Researcher: The target is a 4Fe-4S ferredoxin-type domain-containing protein from Clostridia, with this sequence: MVIIDNNYCKGCFLCMHYCPKKIIDKSTNINGKGYAVPYIANPEECSNCKTCELICPELAITVEEGDN

The starting binder is this nanobody: QVQLQESGGGLVQAGGSLRLSCAASGRTDSVFMMGWFRQAPGKEREFVAAILLDIGMTKYVDSVKGRFTISRDNSKNTVYLEMNSLKPEDTAVYYCGAMDLKYYPSYYYGGYAYWGQGTQVTVSS

Folding the sequences together gives this model.
Amino acid sequence: MVIIDNNYCKGCFLCMHYCPKKIIDKSTNINGKGYAVPYIANPEECSNCKTCELICPELAITVEEGDN
Amino acid sequence: QVQLQESGGGLVQAGGSLRLSCAASGRTDSVFMMGWFRQAPGKEREFVAAILLDIGMTKYVDSVKGRFTISRDNSKNTVYLEMNSLKPEDTAVYYCGAMDLKYYPSYYYGGYAYWGQGTQVTVSS
């Protein structure tokens, strides 16, 4: 399961760009610091590669392996 | 490249109103969000308001809710900040920023890739 903490996200969308399954998209949400934030469009297609967790410069993304 | 130009700042009495404008020019086709930030001397730049350009959804910092309104023109290249019931603590340089999906390799920018030079708002008591 991919968890995005919108409070830490600064909307760079590196996670979207580098996701090998292309399951991360821009959401319609704006966080309290004024950044657009991503969401997981197809969580069932996640390969648990952890690329999004590792690339996020704000450490806003956690990949929990309990859901796979 | 995207260029942002702010205008509309000035000196105003407490309780007064100002309208700021931010015009985006250049390659704006992938700009999807614009926002206003402000920075008072000796303080960090803080978020004020933002708008998603395609659907018009907005967000405000709590301290300006009910007093400030962000909007966009029909072309979606210009955003406005209507500032009403101004207080001395609103005094700051106001910066316009833009988020762009094509500019992603730099970690140093966060999501706001482009910034204007700022416009001064001064609210006297």

Where do they meet?

Modeller: All structures and outcomes here come from computer prediction, not from an assay. The site is mostly loops, around the target's Lys10 to Phe13, Ser27 to Ala36, and Pro57, along with helical Leu14, Met16 and His17 and the strand residue Lys26.

With both chains numbered sequentially, the binder's CDR1 reaches target Phe13 and Ala36, and its CDR2 covers target Thr28 and Ile30. Framework Phe47 lies against target Lys33 and Gly34, while CDR3 spans from target Lys10 to Tyr35. This design is our initial parent sequence.

Researcher: The first trial makes Y104R, Y107F and G110P in CDR3. What happens?

Modeller: Predicted binding is reduced. In the parent sequence, Tyr107 rests on target Pro57, while Tyr104 and Gly110 only graze target His17 and Lys10. The variant has no reliable pose, so its contacts cannot say which mutation matters.

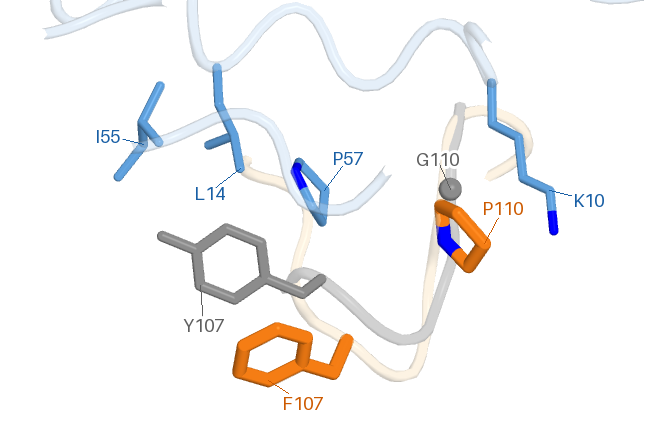
Y107F and G110P laid onto the earlier pose near target Lys10, Leu14 and Pro57, with old side chains gray, new ones orange and target residues blue. In every panel, a dashed line is a polar contact in that particular model; the text follows the consensus of the predictions, so the two can differ.

Researcher: What about M33V in CDR1 with K59R in CDR2?

Modeller: Predicted binding is improved, and this becomes the parent sequence. Lys59 only leans on target Ile30, whereas Arg59 also hydrogen-bonds to its backbone and touches target Asn31. Met33 covers target Ile30, Tyr35 and Ala36, but the smaller Val33 just brushes Ala36. The binder's Tyr107 also leaves target Pro57. The new hydrogen bond may help, but this trial cannot separate the two mutations.

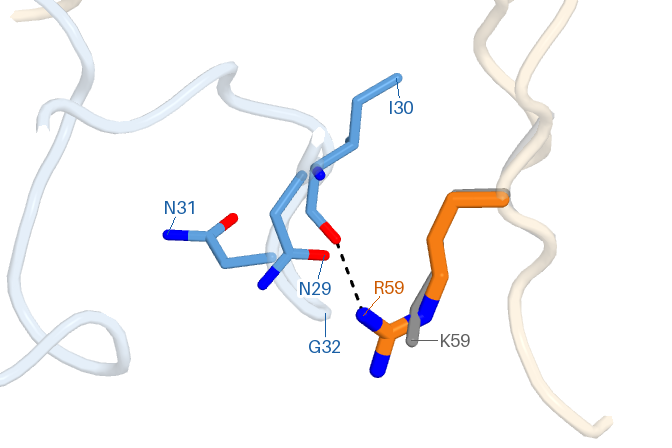
K59R beside target Asn29, Ile30, Asn31 and Gly32.

Researcher: And Y104P alone, in CDR3?

Modeller: It leaves predicted binding essentially unchanged, so the parent sequence stays. Tyr104 now sits against target Leu14, and proline makes no lasting contact. That aromatic contact seems dispensable.

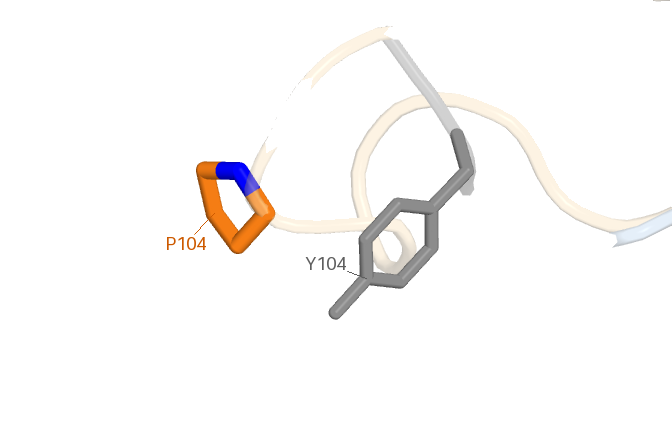
Y104P, with the old binder laid onto the new pose and no target residue close enough to draw.

Researcher: Suppose Y104P comes with D29E in CDR1 and G110D in CDR3.

Modeller: That gives improved predicted binding, and all three are carried forward. Gly110 only skims target Lys10 and Tyr35, but Asp110 packs against Tyr35 and hydrogen-bonds to it, a natural pairing for a carboxylate and a tyrosine. Pro104 trades target Leu14 for a light touch on His17, and the binder's Tyr109 settles onto target Pro57. Binder position 29 makes no stable contact either way. Asp110 is a plausible contributor, though it is not isolated.

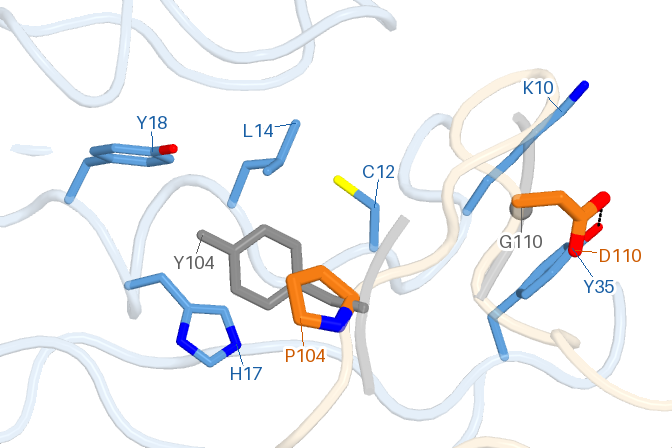
G110D and Y104P among target Lys10, Leu14, His17 and Tyr35.

Researcher: How do V33I, M57L and D110E fare, one in each CDR?

Modeller: Predicted binding is sharply reduced. In the parent sequence, Val33 is just within reach of target Ala36, Met57 lies on target Ile30 and Asp110 bonds to target Tyr35. No dependable pose emerges for the variant. Each mutation is conservative, so length and branching may matter here as well as chemical class.

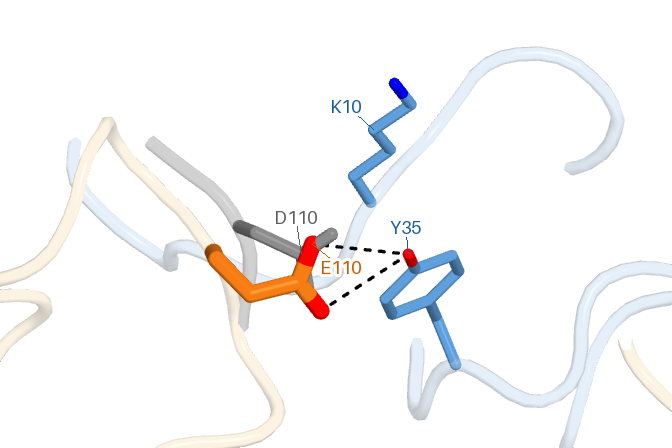
D110E with target Lys10 and Tyr35.

Researcher: What do D110F and Y112Q do in CDR3?

Modeller: They bring a large reduction in predicted binding, with no trustworthy pose. Both original residues pack on target Tyr35. Asp110 hydrogen-bonds to it, and Tyr112 bonds to the backbone of target Gly34. Phenylalanine cannot replace the aspartate's bond, and glutamine lacks the tyrosine's ring, so either could be responsible.

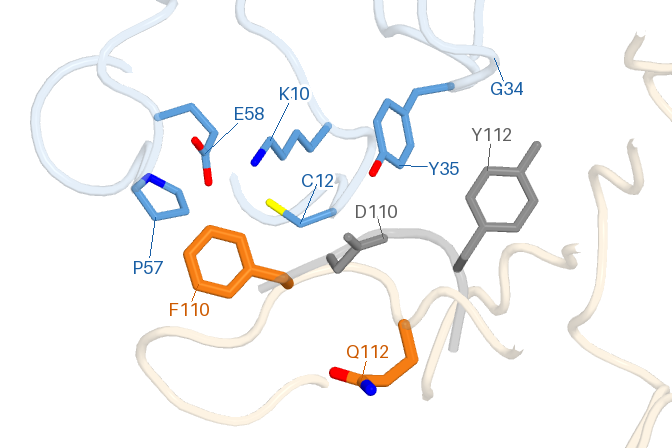
D110F and Y112Q near target Lys10, Gly34, Tyr35 and Pro57.

Researcher: What if R59K restores the original CDR2 lysine?

Modeller: Predicted binding is about the same, and the parent sequence keeps arginine. Lysine still lies against target Ile30 and Asn31 but loses the hydrogen bond to the Ile30 backbone. That bond apparently adds little here, which cautions against crediting it for the earlier gain.

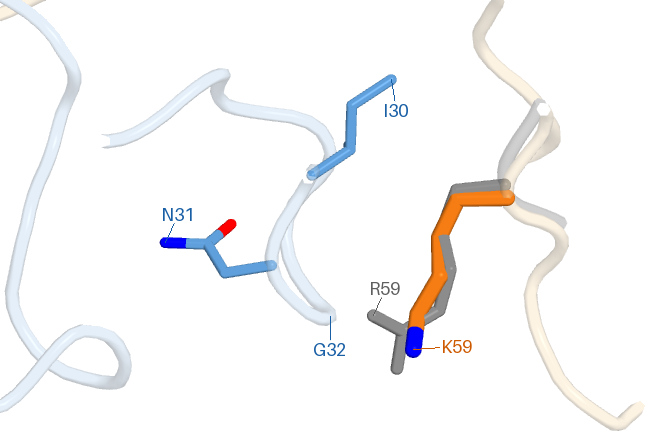
R59K beside target Ile30, Asn31 and Gly32.

Researcher: Next are L101D and Y112P, both in CDR3.

Modeller: Predicted binding is greatly reduced, and the variant cannot be placed with confidence. Leu101 nestles against target Phe13, Met16 and Lys26, with its backbone hydrogen-bonded to target His17. Aspartate would bring charge into a largely greasy patch, and proline would remove Tyr112's ring and hydroxyl from target Gly34 and Tyr35. Both are plausible costs.

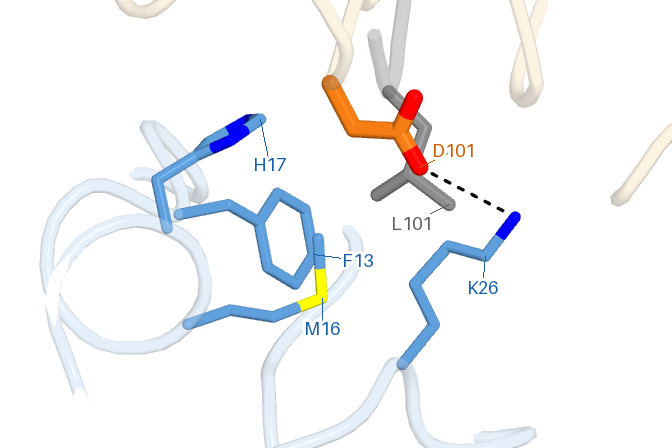
L101D among target Phe13, Met16, His17 and Lys26.

Researcher: And M57T in CDR2, together with L101F and Y112M?

Modeller: Again predicted binding is much reduced. Thr57 only grazes target Thr28 and Ile30, where methionine packs on Ile30. Phe101 keeps target Lys26 but loses Phe13, Met16 and the His17 bond. Met112 still meets target Tyr35, but loses both packing and hydrogen bonding with Gly34. The interface thins in three places, so the cost may be shared.

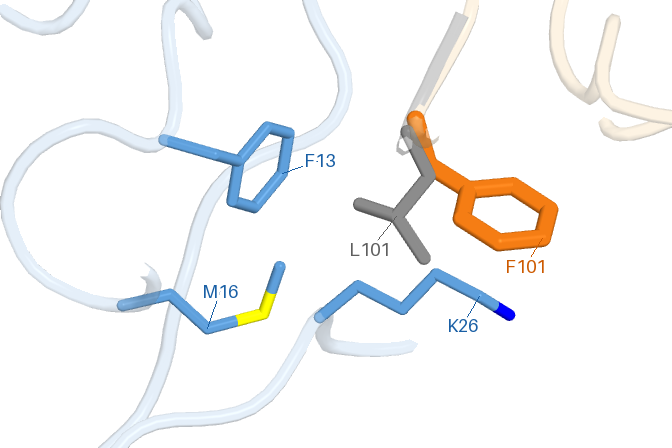
L101F with target Phe13, Met16 and Lys26.

Researcher: What does Y108P do by itself in CDR3?

Modeller: It improves predicted binding and joins the parent sequence. Neither tyrosine nor proline makes a steady contact with the target, so the contacts do not explain the gain. Proline restricts the backbone and might hold CDR3 in a suitable shape, but that is an inference.

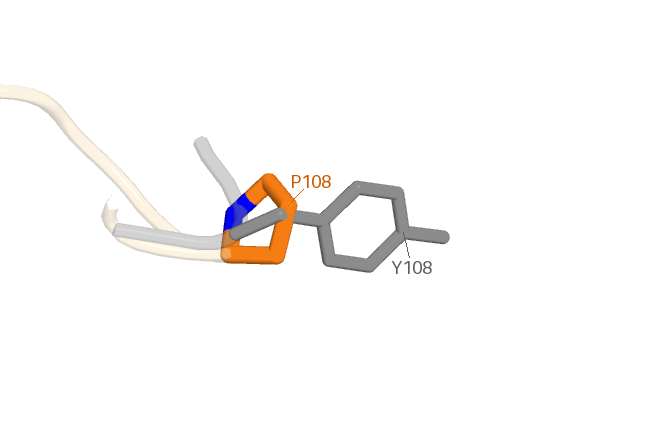
Y108P, with no target residue near enough to draw.

Researcher: How about A50M and L52F in CDR2, plus D110R?

Modeller: Predicted binding is strongly reduced, and no convincing pose remains. Ala50 and Leu52 both sit against target Ile30, with Leu52 also on Thr28, so bulkier side chains might crowd that loop. Arginine also reverses the charge of Asp110, the partner of target Tyr35. These effects cannot be told apart.

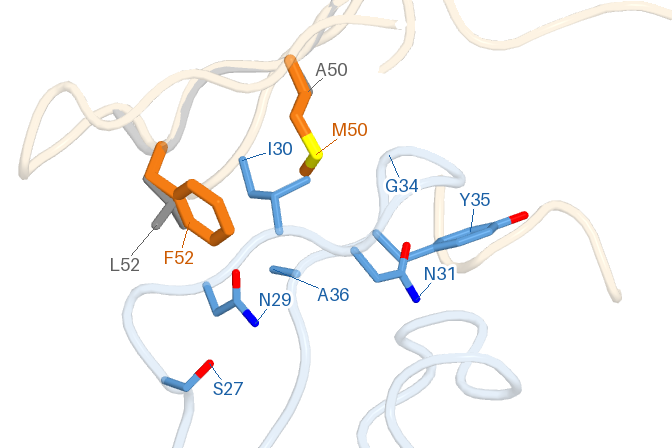
L52F and A50M laid onto the earlier pose, near target Ser27, Ile30, Tyr35 and Ala36.

Researcher: And the single CDR3 mutation L101I?

Modeller: Predicted binding is effectively unchanged, so leucine stays. Isoleucine keeps the packing on target Phe13, Met16 and Lys26 and the backbone bond to His17. This patch seems to accept either branching pattern in an aliphatic side chain of that size.

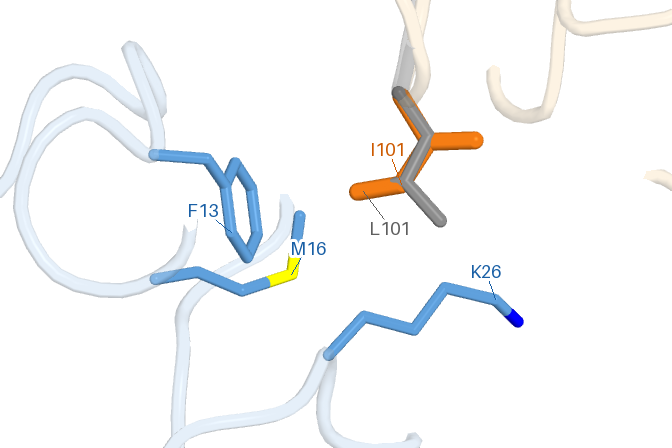
L101I against target Phe13, Met16 and Lys26.

Researcher: What follows from P104Y and Y109F in CDR3?

Modeller: Reduced predicted binding. Tyr104 touches target His17 as proline does, and Phe109 keeps the tyrosine's contacts with target Leu14 and Pro57. Elsewhere, the binder's Arg59 gains contact with target Asn31, but Leu101 loses target Phe13 and its bond to His17. The cost may therefore come from a shift in CDR3, though neither mutation is isolated.

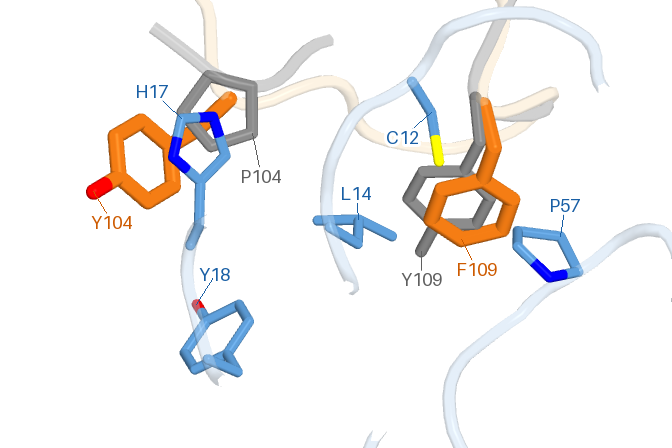
Y109F and P104Y near target Leu14, His17, Tyr18 and Pro57.

Researcher: What about D110E with Y112F, also in CDR3?

Modeller: Predicted binding is reduced by a wide margin, leaving no reliable pose. Glutamate lengthens the side chain that bonds to target Tyr35, and phenylalanine lacks the hydroxyl that can bond to the backbone of target Gly34. This suggests a need for precise polar geometry at one or both positions.

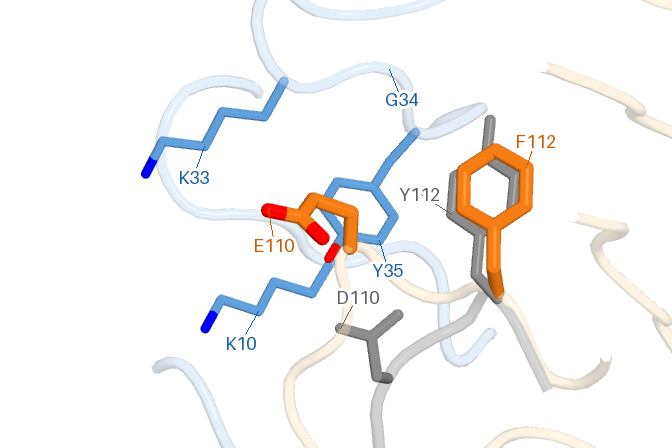
D110E and Y112F laid onto the earlier pose, with target Lys10, Lys33, Gly34 and Tyr35.

Researcher: And P104L alone?

Modeller: Predicted binding is reduced. Leucine keeps target His17 and adds Leu14, and the binder's Arg59 picks up target Asn31. However, Leu101 again comes away from target Phe13. Proline may help position that part of CDR3 in this parent sequence, even though introducing it alone earlier makes little difference.

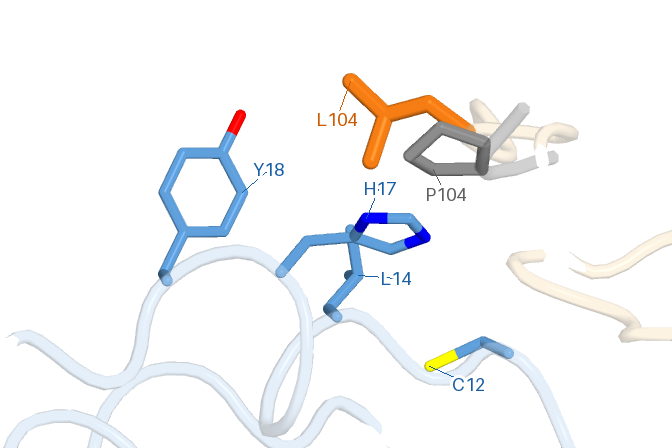
P104L near target Cys12, Leu14, His17 and Tyr18.

Researcher: How do I51V and I55M in CDR2 do alongside L101F?

Modeller: The set reduces predicted binding. Val51 brushes target Ile30 and Met55 lies on target Thr28, much as the isoleucines do. Phe101 retains target Lys26 and the His17 bond, but again loses Phe13 and Met16. The binder's Asp54 also loses its salt bridge to target Lys26. The aromatic ring may fit this patch poorly, though the other mutations could contribute.

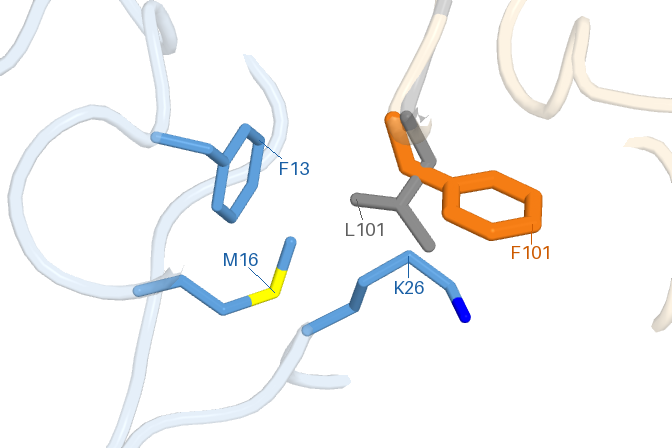
L101F beside target Phe13, Met16 and Lys26.

Researcher: What does Y109K do in CDR3?

Modeller: Predicted binding is reduced here too. Tyr109 lies against target Leu14 and Pro57, while lysine leaves both and scarcely reaches target Cys12. A broad ring probably suits those nonpolar residues better than a flexible, charged chain.

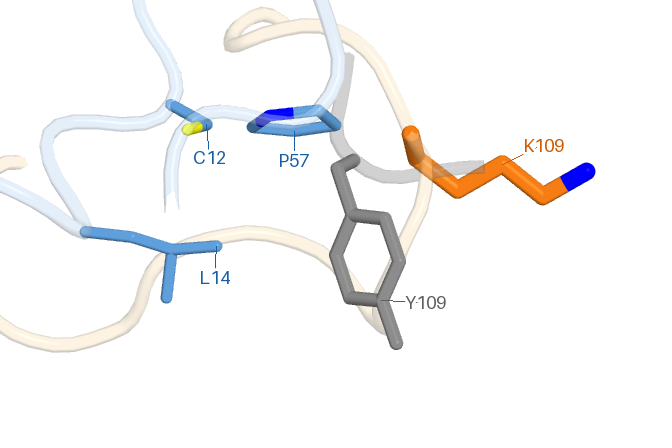
Y109K with target Cys12, Leu14 and Pro57.

Researcher: Now take I55G in CDR2 with L101V and G111R in CDR3.

Modeller: Predicted binding is markedly reduced. Gly55 gives up target Thr28, and the shorter Val101 loses target Met16 while keeping its other contacts. Arg111 packs on target Gly11 and Cys12, but glycine's backbone-to-backbone bond with target Lys10 disappears. The binder's Pro105 gains target Leu14, while Asp54 loses its salt bridge to target Lys26. The new packing apparently cannot offset these losses, and no single mutation can be blamed.

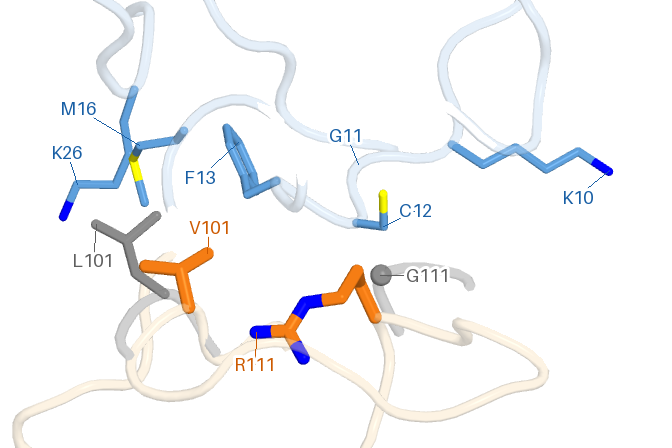
L101V and G111R among target Lys10, Gly11, Cys12, Phe13, Met16 and Lys26.

Researcher: And Y112K on its own?

Modeller: Predicted binding is heavily reduced, with no credible pose. Tyr112 packs on target Gly34 and Tyr35 and hydrogen-bonds to the Gly34 backbone. Lysine probably cannot reproduce that pairing of flat ring and polar tip. Here one mutation is enough, although it does not separate losing tyrosine from adding charge.

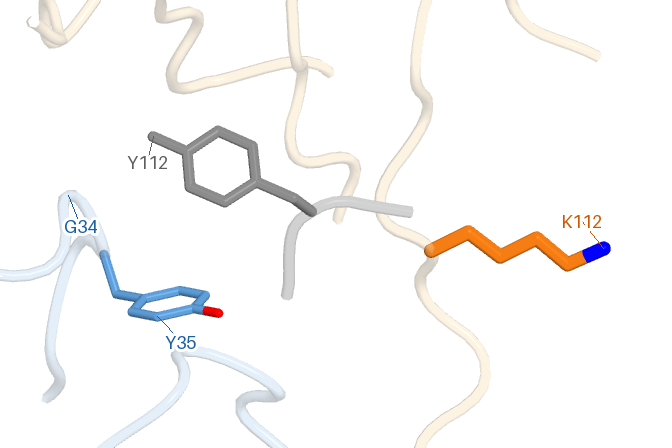
Y112K laid onto the earlier pose, beside target Gly34 and Tyr35.

Researcher: Which design is best overall?

Modeller: The one carrying D29E, M33V, K59R, Y104P, Y108P and G110D. Its predicted binding is greatly improved over the start, and its interface is modelled with confidence. Its sequence is: QVQLQESGGGLVQAGGSLRLSCAASGRTESVFVMGWFRQAPGKEREFVAAILLDIGMTRYVDSVKGRFTISRDNSKNTVYLEMNSLKPEDTAVYYCGAMDLKYPPSYPYDGYAYWGQGTQVTVSS

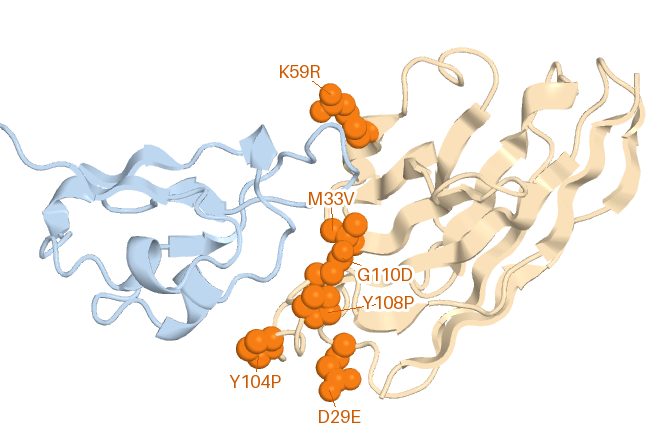
The whole final complex, with the target pale blue, the binder pale orange and side chains that differ from the start as orange spheres.

Researcher: So what does this target want from a binder?

Modeller: The predictions favor a closely fitted CDR3. They prefer tyrosine at binder position 112 against target Gly34 and Tyr35, a ring at 109 over target Leu14 and Pro57, and leucine or isoleucine at 101 against target Phe13, Met16 and Lys26. Asp110 and Gly111 supply hydrogen bonds to target Tyr35 and Lys10, though neither is tested alone. Prolines at 104 and 108 are favored, perhaps for loop shape.

Beyond CDR3, the best design sets Ala50, Leu52 and Ile55 against target Thr28 and Ile30, with Asp54 pairing with target Lys26. Its Phe32 meets target Phe13, and its Phe47 covers target Gly32 to Gly34. Either arginine or lysine serves at binder position 59.

The predictions argue most directly against lysine at binder positions 109 and 112, and leucine at 104. With evidence only from combined mutations, they also discourage replacing Asp110 or Gly111, enlarging Ala50 and Leu52, or putting an aromatic, charged or smaller side chain at 101.